The starting design is a helical minibinder that lays its second, third and fourth helices against a mostly helical surface of its target, a bacterial type I restriction modification DNA specificity domain-containing protein. All structures and binding outcomes here are computed, and none is measured.

Target: MHYGQMYTHFGIYATEPLKYISEDVAKKSKMAVKNDIVMAVTSENVEDVCKCTAWLGNENIAVSGHTAIIHHNQNAKYLSYYFHTAMFFAQKKRLAHGTKVIEVTPNALNDIVIPLPSLADQERIVSILDRFDALCNDLSRGLPAEIEARRKQYEYYRDKLLSFE

Starting binder: MSEEVEKLIKQYAEEKGIKPPEQLILREIAVFIKENFKDNKELILRIVEAAKNSDDEDLREIGEFLEYLVEKGFLELLN

Predicted structure:
């Protein structure tokens, strides 16, 4: 039997694990449930420490020992968006310590100040950001897909021209 | 994200009367562009144009914000 595993993920949310691990490794691992924030609490630099994602998949997943699980009763994507802002970066910079391995301890995370408007406002903010993300993804997918299609077309004609018999 | 970009965001928020909860939108937009598109300035300009011309009023407001950032030198600040 294999279990999904999440290590640090830099997107706003995830619904699928990054890889699968054995049952024996899963037994030694912390488990995140749907709606949890999964956050890296060590890194080689301040910019990357406390990067996180909202786990929105339906299964429980294992996380690494260098990862904190944040249980909450808010909008998970709202929190993830907030944790990606410069306002949170200033807070984590004060809380981070170390020179080679930068760490923000789980207890230090309790000192983080998060603006918590109503759940309705959180949903509206997330909706706007999600719609902007969709617009950007549509433009990004269109351009790479066009480039790939042209590459495939070139390869097809190149191969036909090199054919014998 | 640089201190210069944060100053631009605060100026825009003050000029437009954007309150703190909604200011998260501005900050996340700037971070999102930097992290995903910093190496493709042409695509950033296409995103600005698409947002400004969207049927979605919220996206049009984002487009105006992004245009403001570009006018203030945001593309030069992405590295």
């Amino acid at each position: 039997m294999h279990y999904g595993q999440m290590y640090t993920h830099f997107g706003i949310y995830a619904t699928e694990p990054l890889k699968y691990i054995s049952e024996d490794v899963a037994k030694k691992s912390k488990m995140a449930v749907k709606n949890d924030i999964v956050m890296a609490v060590t890194s080689e630099n301040v910019e990357d420490v406390c990067k996180c994602t909202a786990w929105l998949g339906n299964e429980n997943i294992a996380v690494s020992g260098h990862t904190a699980i944040i249980h909450h009763n808010q909008n998970a994507k709202y929190l993830s968006y907030y944790f990606h802002t410069a306002m949170f970066f200033a807070q984590k910079k004060r809380l981070a310590h170390g020179t080679k391995v930068i760490e923000v301890t789980p207890n230090a995370l309790n000192d983080i100040v998060i603006p918590l408007p109503s759940l309705a406002d959180q949903e509206r903010i997330v909706s706007i950001l999600d719609r902007f993300d969709a617009l950007c993804n549509d433009l990004s997918r269109g351009l790479p897909a066009e480039i790939e299609a042209r590459r495939k077309q070139y390869e097809y004609y190149r191969d036909k021209l090199l054919s014998f018999e | 994200m640089s201190e210069e970009v944060e100053k631009l965001i605060k100026q825009y928020a003050e000029e437009k009367g954007i309150k703190p909860p909604e200011q998260l939108i501005l900050r996340e937009i700037a971070v999102f562009i930097k992290e995903n598109f910093k190496d493709n300035k042409e695509l950033i300009l296409r995103i600005v144009e698409a947002a400004k011309n969207s049927d979605d009023e919220d996206l049009r407001e984002i487009g105006e914000f992004l245009e403001y950032l570009v006018e203030k030198g945001f593309l030069e600040l992405l590295n």

Hydrophobic binder side chains cover the target's Ile128, Leu129, Phe132 and Leu135, while acidic ones pair with its Arg124 and Arg131. Each mutant is built on and compared with the template, meaning the best design so far. Replacements always name binder residues.

E6K reverses a charge in the first helix, where Glu6 has no steady target contact. Predicted affinity is essentially unchanged. Lys6 makes no lasting contact either, which probably explains the indifference.

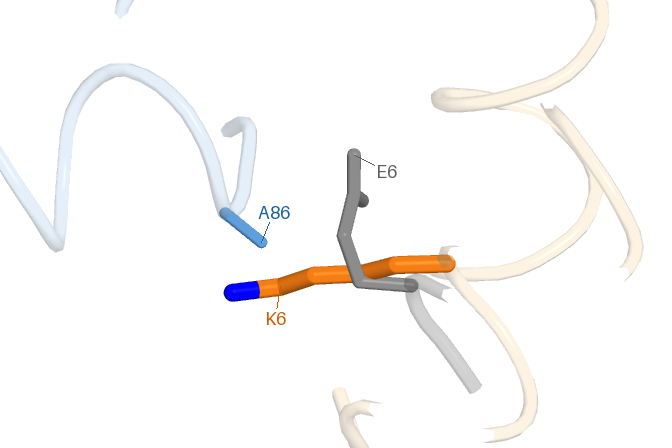
E6K near the target's Ala86, with the old side chain gray, the new one orange and target residues blue. In every panel, a dashed line is a polar contact in that particular model; the text follows the consensus of the predictions, so the two can differ.

E35M + L43A replaces a glutamate without steady contacts and a leucine resting on the target's Leu139. The mutant ranks about level. Met35 stays free and Ala43 only grazes the target's Leu143, suggesting that Leu43 contributes little.

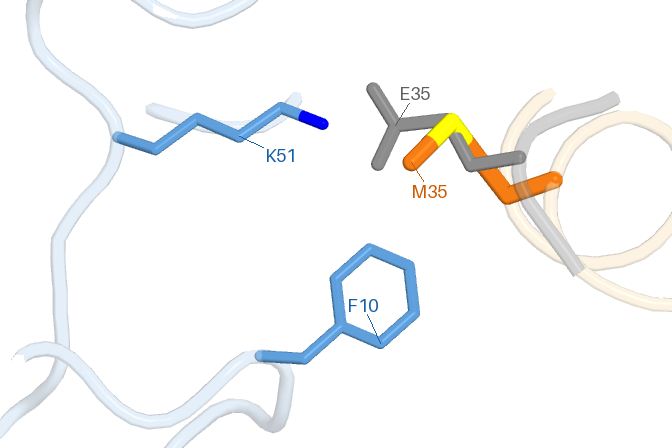
E35M with the target's Phe10 and Lys51.

In I25L + A50T, the old isoleucine touches the target's Ile125 and Ile128, and the alanine its Leu135. The predicted effect is neutral. Leu25 shifts to Ile128 and Leu129, while Thr50 adds Leu139, apparently exchanging one adequate hydrophobic fit for another.

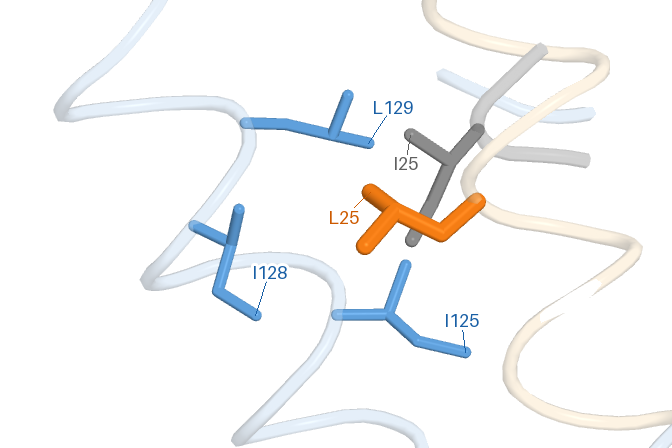
I25L with the target's Ile125, Ile128 and Leu129.

V31L + D58M alters a valine that brushes the target's His84 and an aspartate that contacts its Ile128 and pairs with Arg131. The result is a predicted loss. Leu31 now lies against His84, and Met58 keeps Ile128 but cannot form the salt bridge. The missing charge is a plausible cause, although Leu31 may share responsibility.

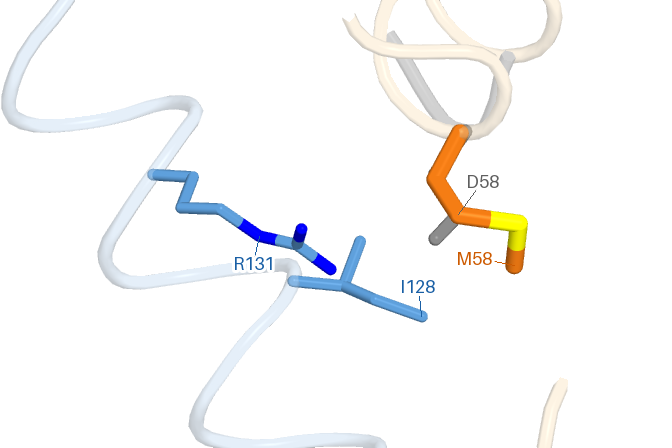
D58M with the target's Ile128 and Arg131.

M1R + F32R removes a methionine touching the target's Ala86 and a ring spanning its Phe132, Asp133 and Cys136. The ranking hardly moves, so the starting design remains the template. Arg1 loses contact, while Arg32 forms a salt bridge with Asp133 that may offset the lost packing.

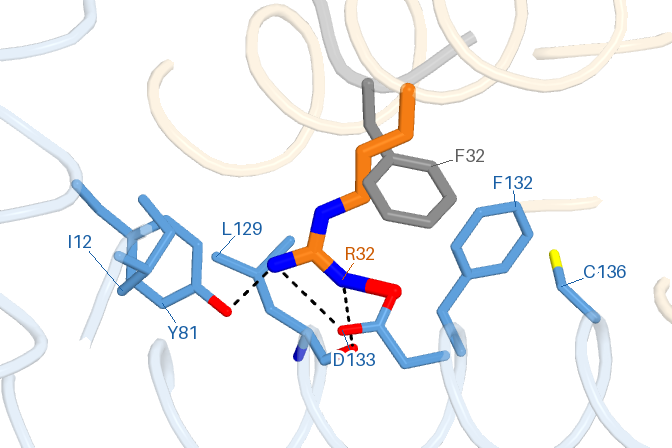
F32R with target residues including Phe132, Asp133 and Cys136.

R27E + V31P changes Arg27, which leans on the target's Met87, and Val31, at the edge of its His84. Predicted affinity increases, and this mutant becomes the template. Glu27 contacts Thr85 and Met87 and hydrogen-bonds to the backbone of Ala86 and Met87, while Pro31 sits on Thr85 and Ala86. A closer fit to this stretch likely helps, but neither replacement can be credited alone.

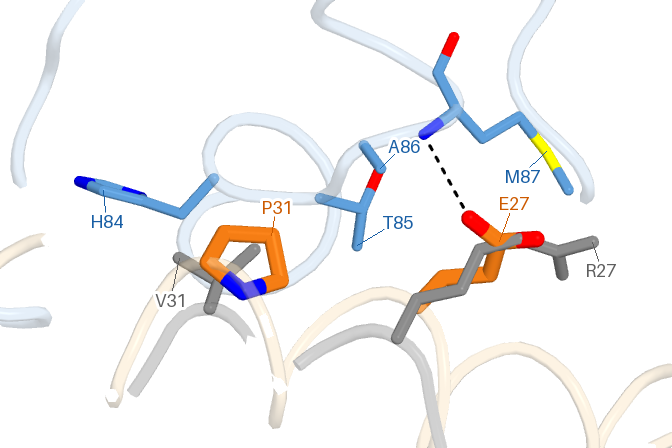
R27E + V31P with the target's His84, Thr85, Ala86 and Met87.

E28D + L66H shortens a glutamate lying on the target's Tyr81, His84 and Leu129 and replaces a leucine on its Phe132. The predicted loss is large. The model cannot place this mutant reliably, so there are no new contacts to interpret. A polar histidine beside Phe132, or a carboxylate held closer to the helix, could be responsible.

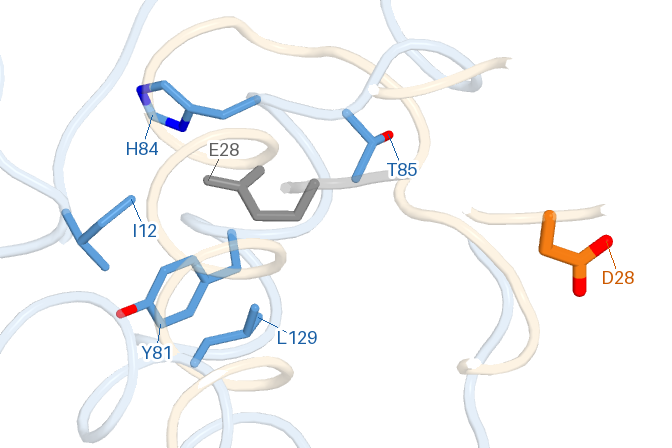
E28D laid onto the template's pose, with target residues including Tyr81, His84 and Leu129.

E27N takes the charge from Glu27, which is hydrogen-bonded to the target's Ala86 and Met87. Predicted affinity holds steady, and the template stays. Asn27 retains only packing against Met87, so those hydrogen bonds appear dispensable here.

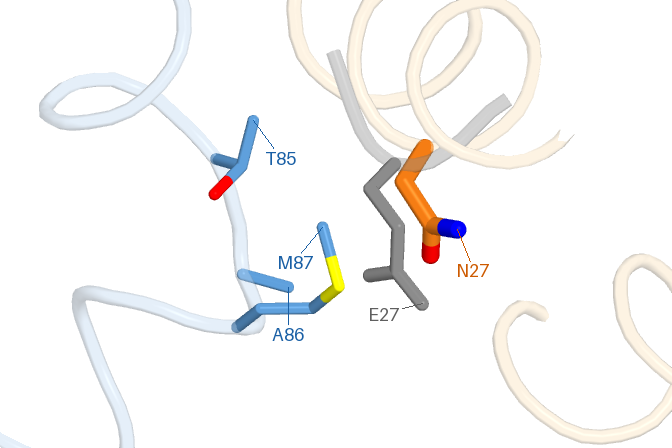
E27N with the target's Thr85, Ala86 and Met87.

E27Y + E28G replaces both that glutamate and its neighbor, which covers the target's Tyr81, His84 and Leu129. The mutant ranks higher and is the new template. Tyr27 keeps the backbone hydrogen bond with Ala86 and rests on Met87, while Gly28 merely skims Thr85. Aromatic packing on methionine may help, as may shedding negative charge; the contacts do not settle which.

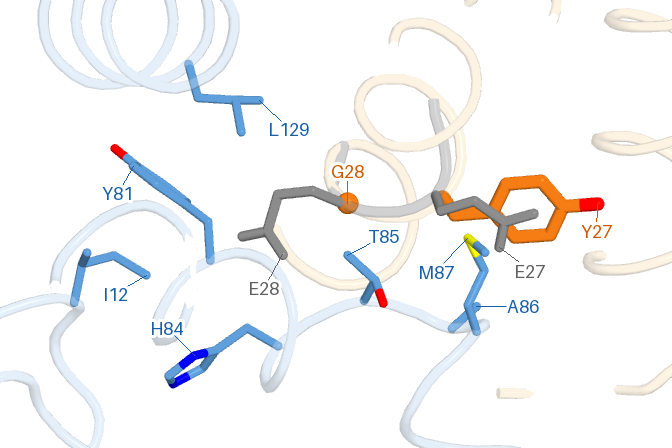
E27Y + E28G with target residues including Tyr81, Ala86, Met87 and Leu129.

D58E + I62L lengthens the partner of the target's Arg131 and reshapes an isoleucine on its Phe132. Predicted affinity decreases. Glu58 pairs with both Arg124 and Arg131, and Leu62 still meets Phe132. The contacts do not explain the loss, but an extra salt bridge evidently guarantees nothing.

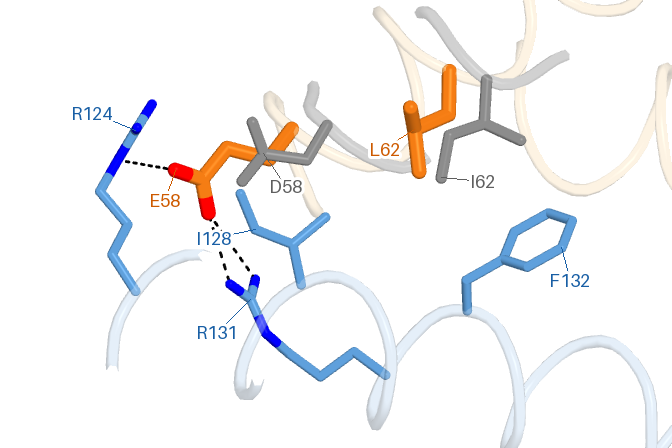
D58E + I62L with the target's Arg124, Ile128, Arg131 and Phe132.

I25K + E35D acts on Ile25, against the target's Ile128, and Glu35, which in this template pairs with its Lys51. The mutant ranks far lower. Asp35 loses that pairing, and the binder's Tyr27 loses its hydrogen bond to Ala86. Lys25 still reaches Ile128, but placing a charge on this hydrophobic patch is probably costly.

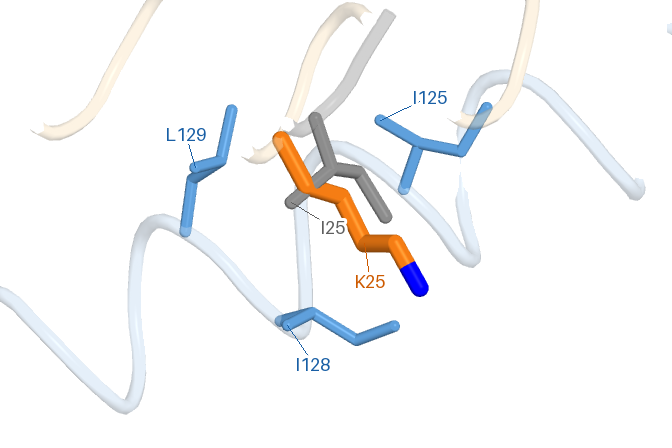
I25K with the target's Ile125, Ile128 and Leu129.

A51M + D58Y enlarges an alanine that just reaches the target's Leu135 and again replaces the aspartate paired with its Arg131. The predicted effect is negative. Met51 contacts Phe132 and Leu135, but the binder's Ile47 and Leu66 lose Phe132, and Tyr58 forms no salt bridge. Crowding and lost charge pairing may both contribute.

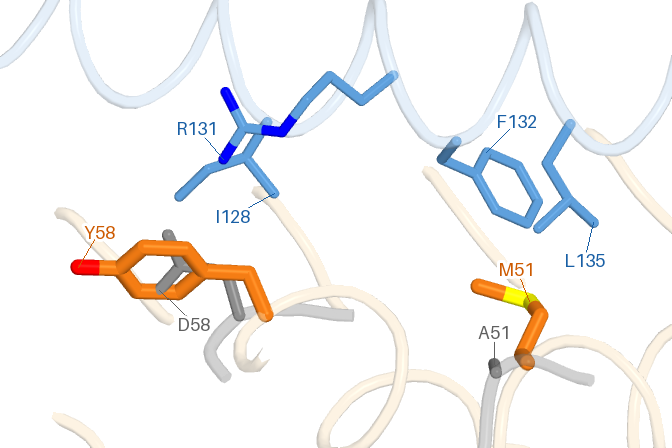
A51M + D58Y with the target's Ile128, Arg131, Phe132 and Leu135.

In E22P + I62V, the outgoing glutamate pairs with the target's Arg124 and the isoleucine touches its Phe132. Predicted affinity decreases sharply. Val62 keeps its contact, but Pro22 has none, and the binder's Tyr27 and Pro31 lose interactions with Ala86 and Thr85. Losing the salt bridge may let the second helix shift, although the smaller valine could also matter.

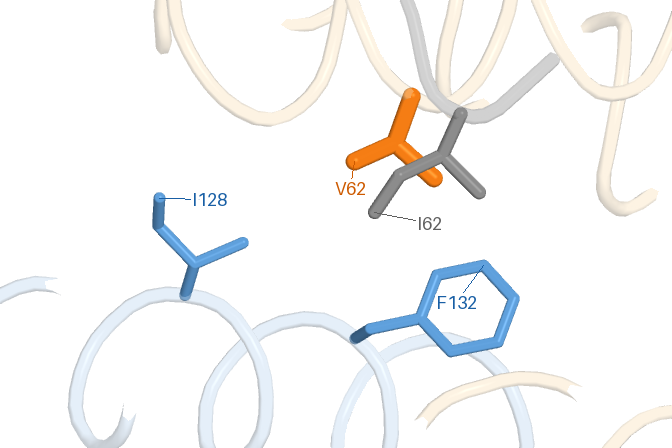
I62V with the target's Ile128 and Phe132.

Y27M + P31L exchanges the tyrosine on the target's Ala86 and Met87 and the proline on its Thr85. A large predicted loss follows. Met27 keeps Met87 without the backbone hydrogen bond, and Leu31 contacts His84 instead of Thr85. Since Asn27 does without that bond at no apparent cost, losing the tyrosine ring or the proline seems the likelier cause.

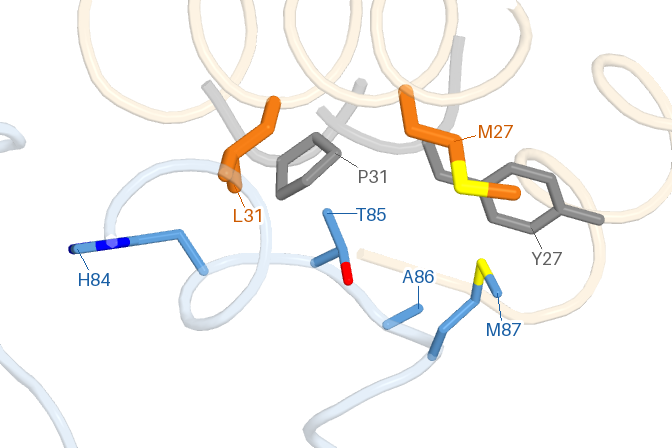
Y27M + P31L with the target's His84, Thr85, Ala86 and Met87.

G28R puts a long side chain where glycine scarcely reaches the target's Thr85. This brings a predicted gain, and the mutant becomes the template. Arg28 lies along Tyr81, His84 and Leu129 and hydrogen-bonds to the His84 backbone. It likely fills the space glycine leaves open while adding a hydrogen-bond donor.

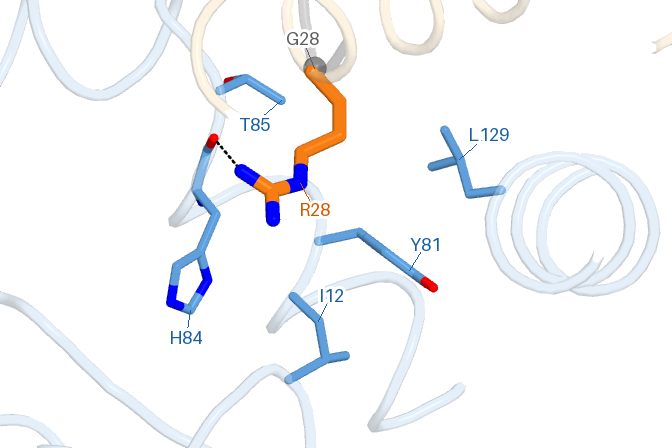
G28R with target residues including Tyr81, His84 and Leu129.

That mutant is the best design overall. It carries R27Y + E28R + V31P relative to the start, ranks far higher than the start and has a confidently predicted interface.

Final binder: MSEEVEKLIKQYAEEKGIKPPEQLILYRIAPFIKENFKDNKELILRIVEAAKNSDDEDLREIGEFLEYLVEKGFLELLN

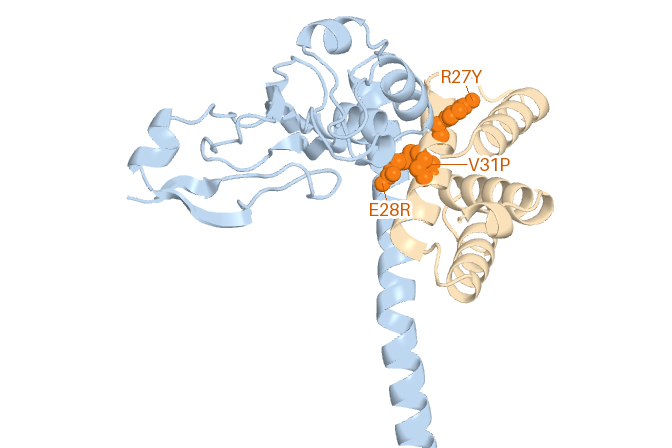
The final complex, target pale blue and binder pale orange, with side chains that differ from the start as orange spheres.

The predictions favor a binder that fits closely along the target's His84 to Met87, using tyrosine at binder position 27, arginine at 28 and compact proline at 31. Only the arginine's benefit is isolated by a single replacement. They also favor keeping hydrophobic Ile25 against the target's Ile128, and Ile29, Ile47, Leu59, Ile62 and Leu66 around its Phe132, with the binder's acidic Glu22 and Asp58 facing Arg124 and Arg131. Binder positions 6, 32 and 43 appear more tolerant.

The warnings all come from paired replacements and so are less certain. The predictions disfavor charged or polar residues at binder positions 25 and 66, leucine at 31, proline at 22, aspartate at 28, added bulk at 51, and even conservative changes to Asp58 or Ile62.